Researcher: The target is a colicin transporter from Enterobacteriaceae, with the sequence MKLSPKAAIEVCEEATRRGIFISVIEAGYWHNPGFQTDMHHRWDSKTRLEREGNFKKNNELAIENIDEDTSEGYTAFIITIVNI

The starting minibinder is LKYREEKIDNKIYKIAEFPLAKKRINKKGELIYPRASLEIVTDDDGDVKLFIRIAYVYLDLKTGEETIFTLILQEIKSEEEFLKIFAKYAKKFQ

Co-folded model of the target and the binder:
Amino acid sequence: MKLSPKAAIEVCEEATRRGIFISVIEAGYWHNPGFQTDMHHRWDSKTRLEREGNFKKNNELAIENIDEDTSEGYTAFIITIVNI
Amino acid sequence: LKYREEKIDNKIYKIAEFPLAKKRINKKGELIYPRASLEIVTDDDGDVKLFIRIAYVYLDLKTGEETIFTLILQEIKSEEEFLKIFAKYAKKFQ
């Protein structure tokens, strides 16, 4: 799911409200004809936080990653949630 | 299975790539095809997760450079789940 920076943060916040873990965030940029992802700006959740049930900390780290990548000029994100 | 390996931010990614359909050439002379990738990610604690990526690949035949447009990136539980999803998309693209 391709998202603007603001939308990506909102998804992370909604995930926290629902008790859902963010699993992967990949930063990229809009490219005609599409979205190009950059694996070097990939954030993965830590399995340790998932075992502990700590979705609040996990999703806070996800937001910090989005903010960092946004400050570096990335304009779009793909987000994956943990498969339950 | 042949895997390529990447190390990024103290994580190890083992990636196996499989075309989902015949490659075609567009009007710009780019080679285009859908591809499934099995991504095995080991984090800095040694914990392992598996993902399937479904993407379009655009290969510039003049330069040899690939541009990858991801459609789906999804966590999976096993290689068996990879094959099931692969078969679904292989049928869909043909």

Modeller: Every structure and outcome here comes from computation rather than measurement.

Researcher: The binder's helical Glu81 makes no lasting target contact. Tighter or looser binding with alanine in its place?

Modeller: Neither, in the prediction. Alanine makes no lasting contact either, so the position probably contributes little. The starting design remains our template, the best so far.

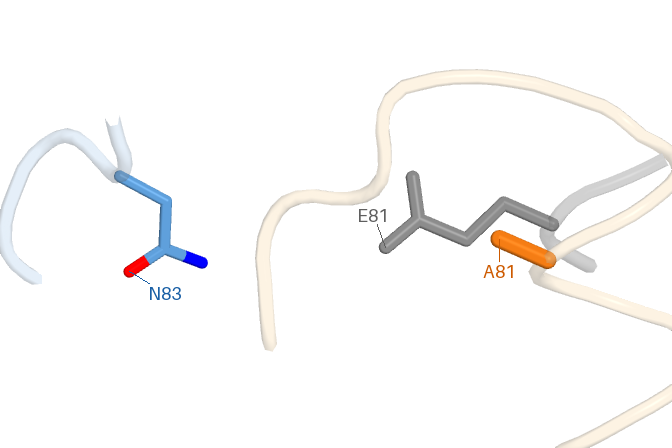
Alanine in place of binder Glu81 is shown with target Asn83, with the old side chain gray, the new one orange and target residues blue. Dashes in these pictures mark polar contacts in a single prediction; some don't hold up in repeat predictions, and the text doesn't count them.

Researcher: Binder Glu39 forms a salt bridge with target Arg42. Describe the change in predicted affinity with tryptophan there.

Modeller: Predicted affinity falls. Tryptophan rests against target Met39 and Arg42 but cannot pair charges, and binder Tyr13 and Ile15 lose contact with Met39. The bulky ring may displace its neighbours.

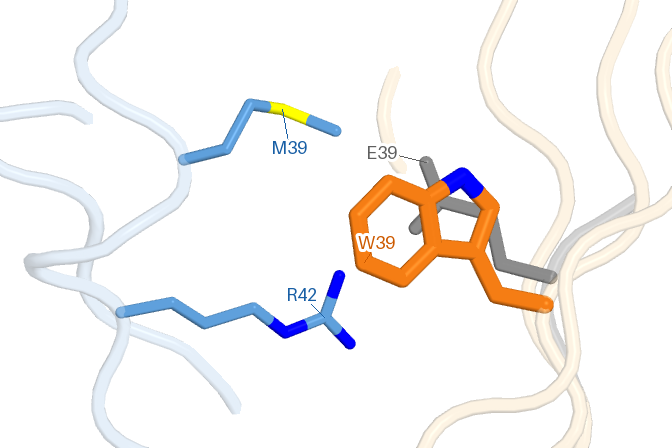
Tryptophan in place of binder Glu39, with target Met39 and Arg42.

Researcher: Binder Tyr13 lies against target Met39 and Arg42 and hydrogen-bonds to target Asp44. Does aspartate in its place raise, lower or preserve binding?

Modeller: It lowers predicted binding. Aspartate keeps none of those contacts. It is probably too short, and its charge is a poor match for target Asp44.

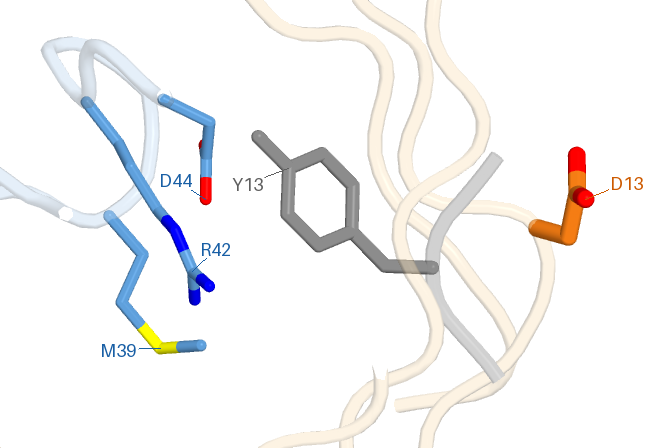
Aspartate in place of binder Tyr13, with target Met39, Arg42 and Asp44.

Researcher: Binder Lys11 makes a salt bridge with target Asp44. If we introduce arginine, should we expect improvement?

Modeller: Yes, improvement is expected, and this variant becomes the template. Arginine keeps the bridge, touches target Trp43 and hydrogen-bonds to the backbone of target Arg42. Binder Val41 also meets target Asp44, so the gain may partly reflect neighbours settling.

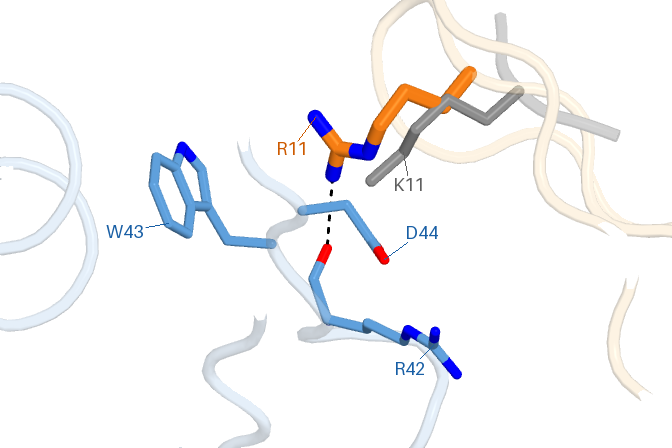
Arginine in place of binder Lys11, with target Arg42, Trp43 and Asp44.

Researcher: Take lysine in place of binder Glu6, glutamate for Asp45, isoleucine for Phe69 and arginine for Glu75. On the target, Glu6 grazes His40, Asp45 pairs with Lys46 and Arg48, Phe69 covers Gly34 through Gln36, and Glu75 grazes Ser23. Harmful or helpful?

Modeller: Helpful, by prediction, and all four enter the template. Lys6 brushes target Met39, Glu45 pairs with target Arg51, and Ile69 meets target His31, Gly34 and Gln36. Arg75 hydrogen-bonds to target Ser23, bridges to Glu50 and leans on Val82. That looks useful, but this variant cannot apportion credit.

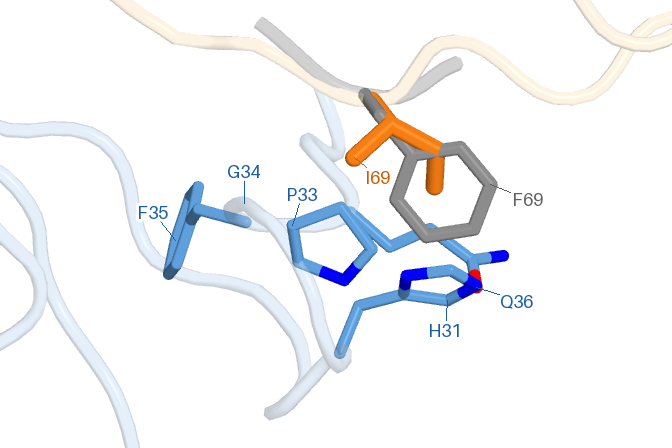
Isoleucine in place of binder Phe69, with target His31 and Pro33 through Gln36.

Researcher: Binder Arg11 bonds to the target's Arg42 backbone and pairs with its Asp44. What's the likely effect of histidine there?

Modeller: Likely no real change, so arginine stays. Histidine simply rests on target Asp44, while binder Asp43 and Asp44 gain polar contacts. Those may compensate, or the bridge may be worth little.

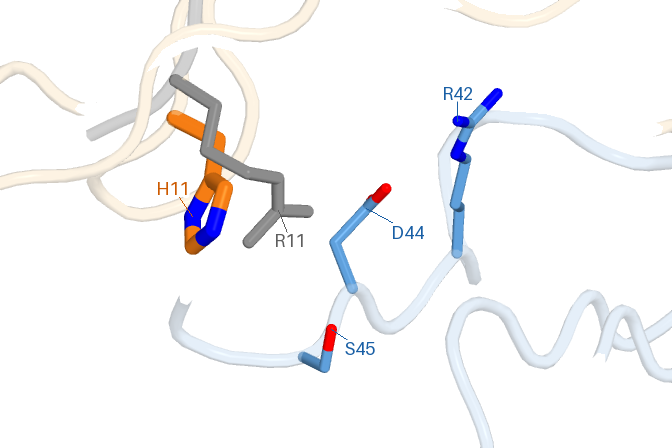
Histidine in place of binder Arg11, with target Arg42, Asp44 and Ser45.

Researcher: Consider glycine in place of binder Asn10, which has no stable contact, with Arg11, Ile69 and Arg75 returned to lysine, phenylalanine and glutamate. Those three hold the target around Asp44, Gln36 and Glu50 respectively. Tighter or looser?

Modeller: Much looser, in the prediction. Gly10 stays clear of the target, Lys11 keeps the salt bridge, and Phe69 still packs, but Glu75 only skims the surface. Losing the pairing with target Glu50 is a plausible cause, though the replacements are confounded.

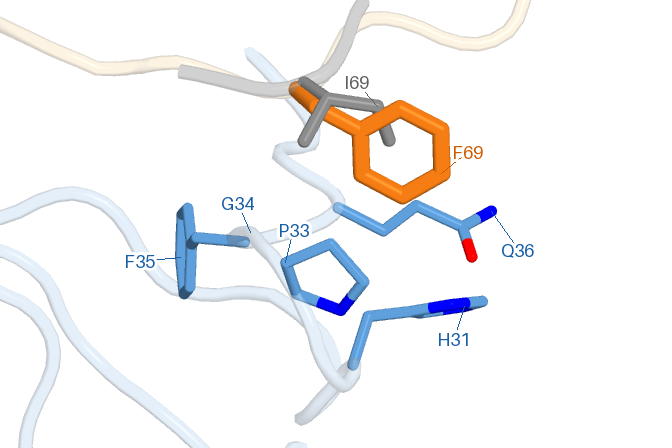
Phenylalanine in place of binder Ile69, with target His31 and Pro33 through Gln36.

Researcher: In this template, binder Tyr13 lies on target Met39 and Arg42 and hydrogen-bonds to Arg42 and Asp44. How does predicted affinity change with aspartate there?

Modeller: Predicted affinity falls. Aspartate again loses every contact, suggesting that tyrosine's reach matters in both backgrounds.

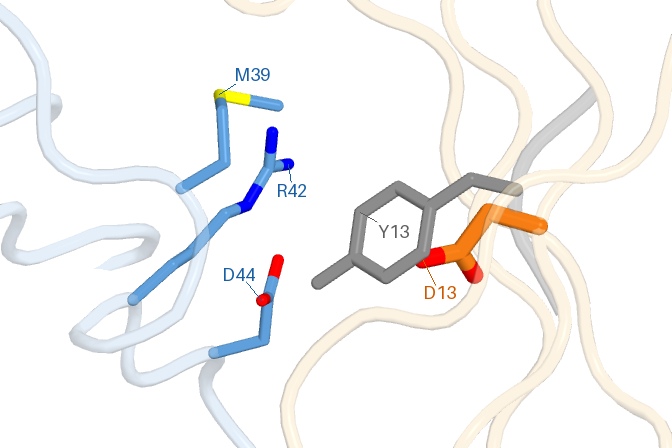
Aspartate in place of binder Tyr13, with target Met39, Arg42 and Asp44.

Researcher: Binder Arg75 engages target Ser23, Glu50 and Val82. Does leucine in its place raise, lower or preserve binding?

Modeller: It lowers predicted binding sharply. Leucine only brushes target Thr80 and Val82, and can supply neither hydrogen bond nor salt bridge. This single replacement suggests that the site needs a long, positive side chain.

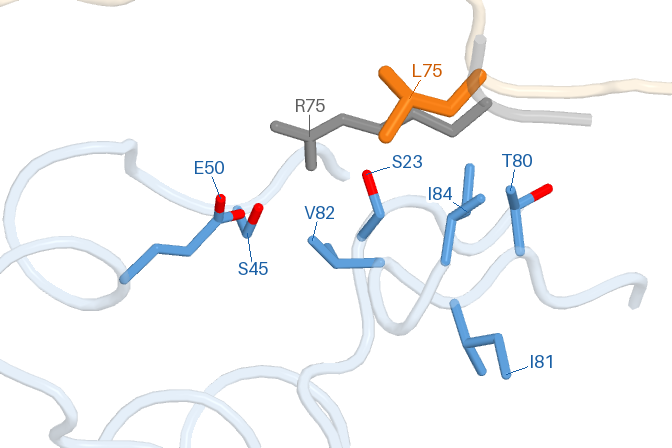
Leucine in place of binder Arg75, with target residues including Ser23, Glu50, Thr80 and Val82.

Researcher: Binder Phe51 sits against target Val24. Should we expect improvement from isoleucine?

Modeller: No, expect no meaningful change, and phenylalanine stays. Isoleucine also reaches Val24, so nonpolar bulk seems sufficient without a ring.

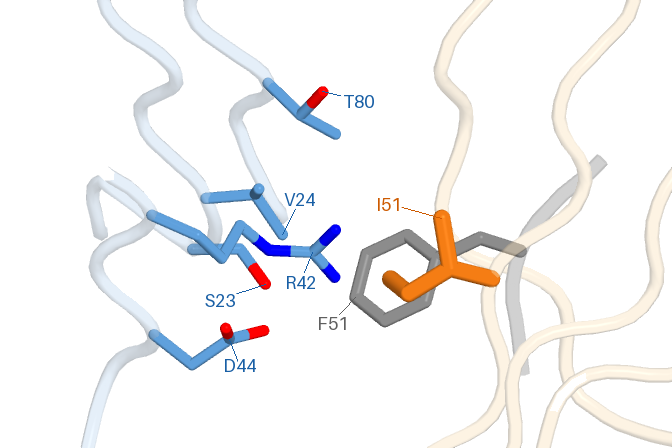
Isoleucine in place of binder Phe51, with target Ser23, Val24, Arg42, Asp44 and Thr80.

Researcher: Is asparagine in place of binder Arg11, the partner of target Asp44 and the Arg42 backbone, harmful or helpful?

Modeller: It is predicted to help, and joins the template. Asparagine hardly touches target Asp44, but binder Tyr13 and Val41 now pack there, and binder Asp43 bonds to the backbone of target Thr47. The contacts don't fully explain the gain, since histidine brought some of the same ones. The salt bridge appears dispensable.

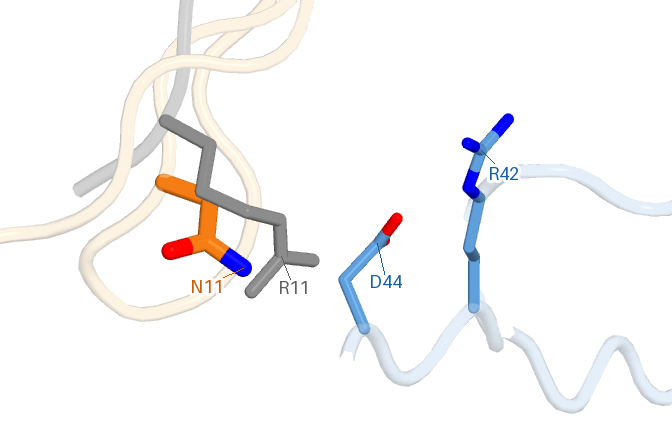
Asparagine in place of binder Arg11, with target Arg42 and Asp44.

Researcher: What's the likely effect of glycine in place of binder Phe51, which covers target Val24?

Modeller: Likely a loss in binding. Glycine makes no contact, binder Leu73 leaves Val24, and binder Arg75 loses target Glu50 and Val82. Removing the side chain probably leaves a hollow and loosens the strand.

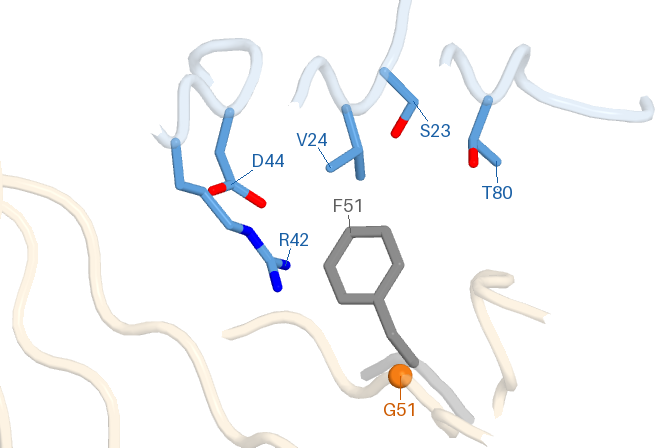
Glycine in place of binder Phe51, with target Ser23, Val24, Arg42, Asp44 and Thr80.

Researcher: And with glutamate in place of that same Phe51, tighter or looser?

Modeller: Far looser, by prediction. Glutamate bridges to target Arg42, but abandons Val24 and sits near the negative target Asp44. One new bridge probably cannot pay for repulsion and lost hydrophobic contact.

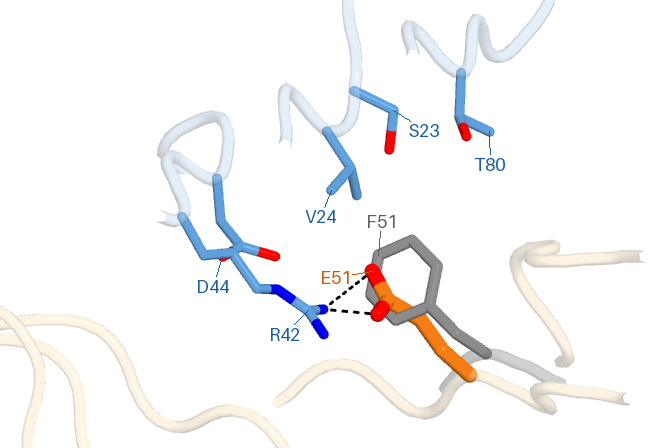
Glutamate in place of binder Phe51, with target Ser23, Val24, Arg42, Asp44 and Thr80.

Researcher: Binder Ile69 touches target His31, Gly34 and Gln36. Describe the predicted affinity with leucine instead.

Modeller: Predicted affinity holds steady, so isoleucine stays. Leucine keeps only Gln36, suggesting that the exact fit against this loop matters little.

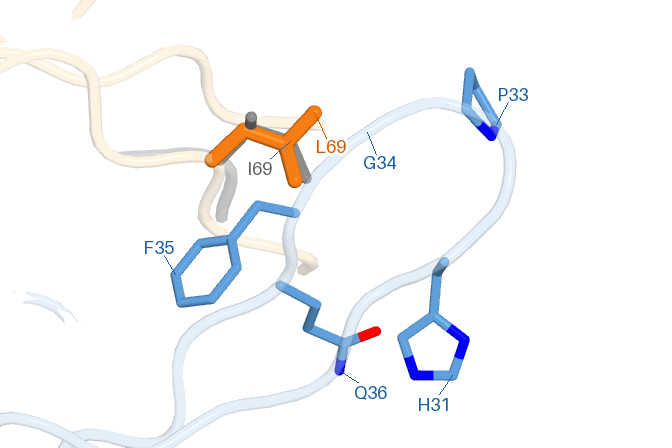
Leucine in place of binder Ile69, with target His31 and Pro33 through Gln36.

Researcher: Take glutamate in place of binder Lys6, valine for Ile8, threonine for Ile12 and aspartate for Glu45. On the target, Lys6 grazes His40, Ile8 covers Met39 and His40, Ile12 has no steady partner, and Glu45 pairs with Arg48. Is binding raised, lowered or preserved?

Modeller: Preserved, in the prediction, and the template stands. Val8 keeps only target His40, Glu6 picks up target Met39, Thr12 remains uninvolved, and Asp45 pairs with target Lys46 and Arg48. These positions seem tolerant, although effects could cancel.

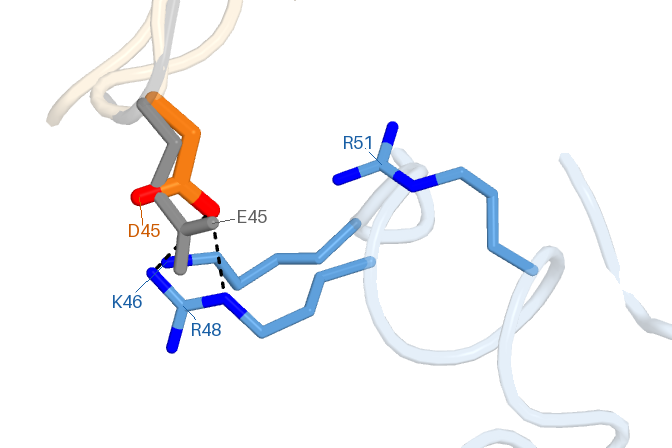
Aspartate in place of binder Glu45, with target Lys46, Arg48 and Arg51.

Researcher: Suppose we put valine in place of binder Ile8, aspartate for Glu39, asparagine for Asp43 and glutamate for Lys49. On the target, Ile8 covers Met39 and His40, Glu39 pairs with Arg42, and Asp43 and Lys49 bond to the Thr47 and Ser45 backbones respectively. Should we expect improvement?

Modeller: No, expect a steep decline. Val8 keeps target His40, Asp39 still pairs with target Arg42, and Asn43 bonds to target Thr47. Glu49, however, loses its bond and faces target Glu50. That repulsion is the likeliest culprit, though it is not isolated.

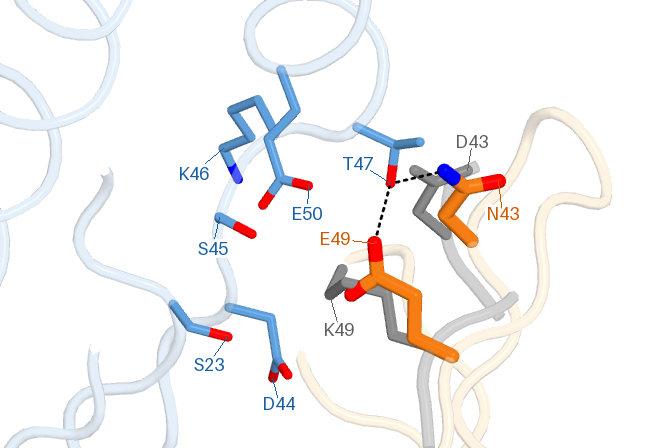
Glutamate in place of binder Lys49 and asparagine in place of Asp43, with target Ser23, Asp44 through Thr47, and Glu50.

Researcher: Consider glutamate in place of binder Ile15, tyrosine for Glu39, glutamine for Ile68 and tryptophan for Leu71. On the target, Ile15 touches Met39, Glu39 pairs with Arg42, Ile68 bonds backbone to backbone with Thr37, and Leu71 grazes Gly34. Harmful or helpful?

Modeller: Harmful, by prediction. Gln68 keeps the backbone bond and adds packing on target Thr37, while Trp71 still only grazes Gly34. Glu15 loses target Met39, and Tyr39 gives up the salt bridge. Either loss could be responsible.

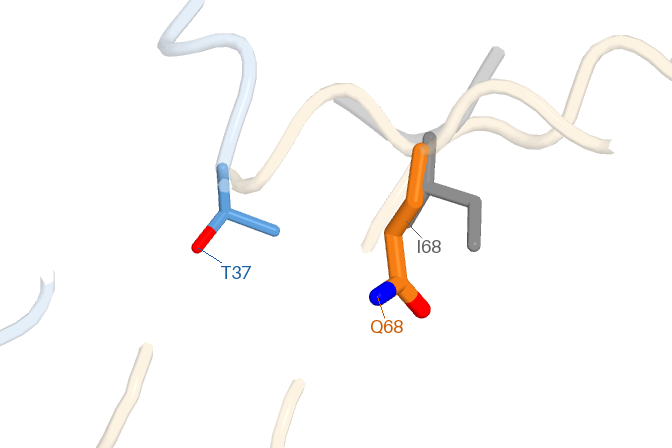
Glutamine in place of binder Ile68, with target Thr37.

Researcher: Which design is best overall?

Modeller: The template carrying Lys6, Asn11, Glu45, Ile69 and Arg75. Its interface is modelled with confidence, and its predicted binding is far better than at the start. Its sequence is LKYREKKIDNNIYKIAEFPLAKKRINKKGELIYPRASLEIVTDDEGDVKLFIRIAYVYLDLKTGEETIITLILQRIKSEEEFLKIFAKYAKKFQ

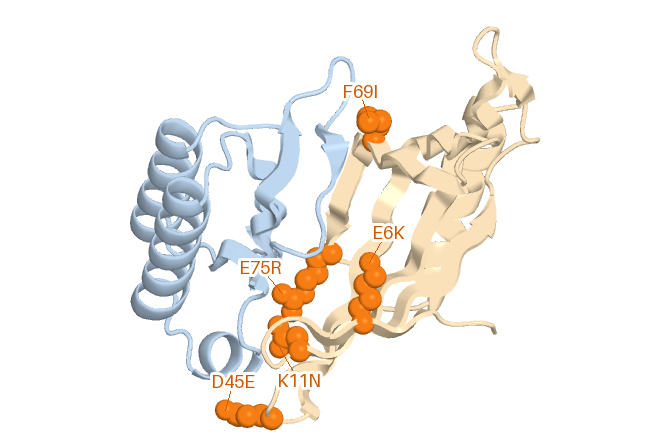
The final complex, with the target pale blue, the binder pale orange and side chains that differ from the start as orange spheres.

Researcher: What does this target want from a binder?

Modeller: The predictions favor arginine at binder position 75, reaching target Ser23, Glu50 and Val82, and a sizeable hydrophobic residue at 51, over target Val24. They favor tyrosine at 13, spanning target Met39, Arg42 and Asp44, and an acid at 39 facing Arg42. At 11, neutral asparagine does best of those tried.

The favored design also lays its 67–73 strand along the target with backbone hydrogen bonds, accepting isoleucine or leucine at 69, and sets acidic residues against target Lys46, Arg48 and Arg51.

The predictions argue against leucine at 75, glycine or glutamate at 51, aspartate at 13 and bulky aromatics at 39. Less certainly, they discourage acids at 49 and 75, near target Glu50.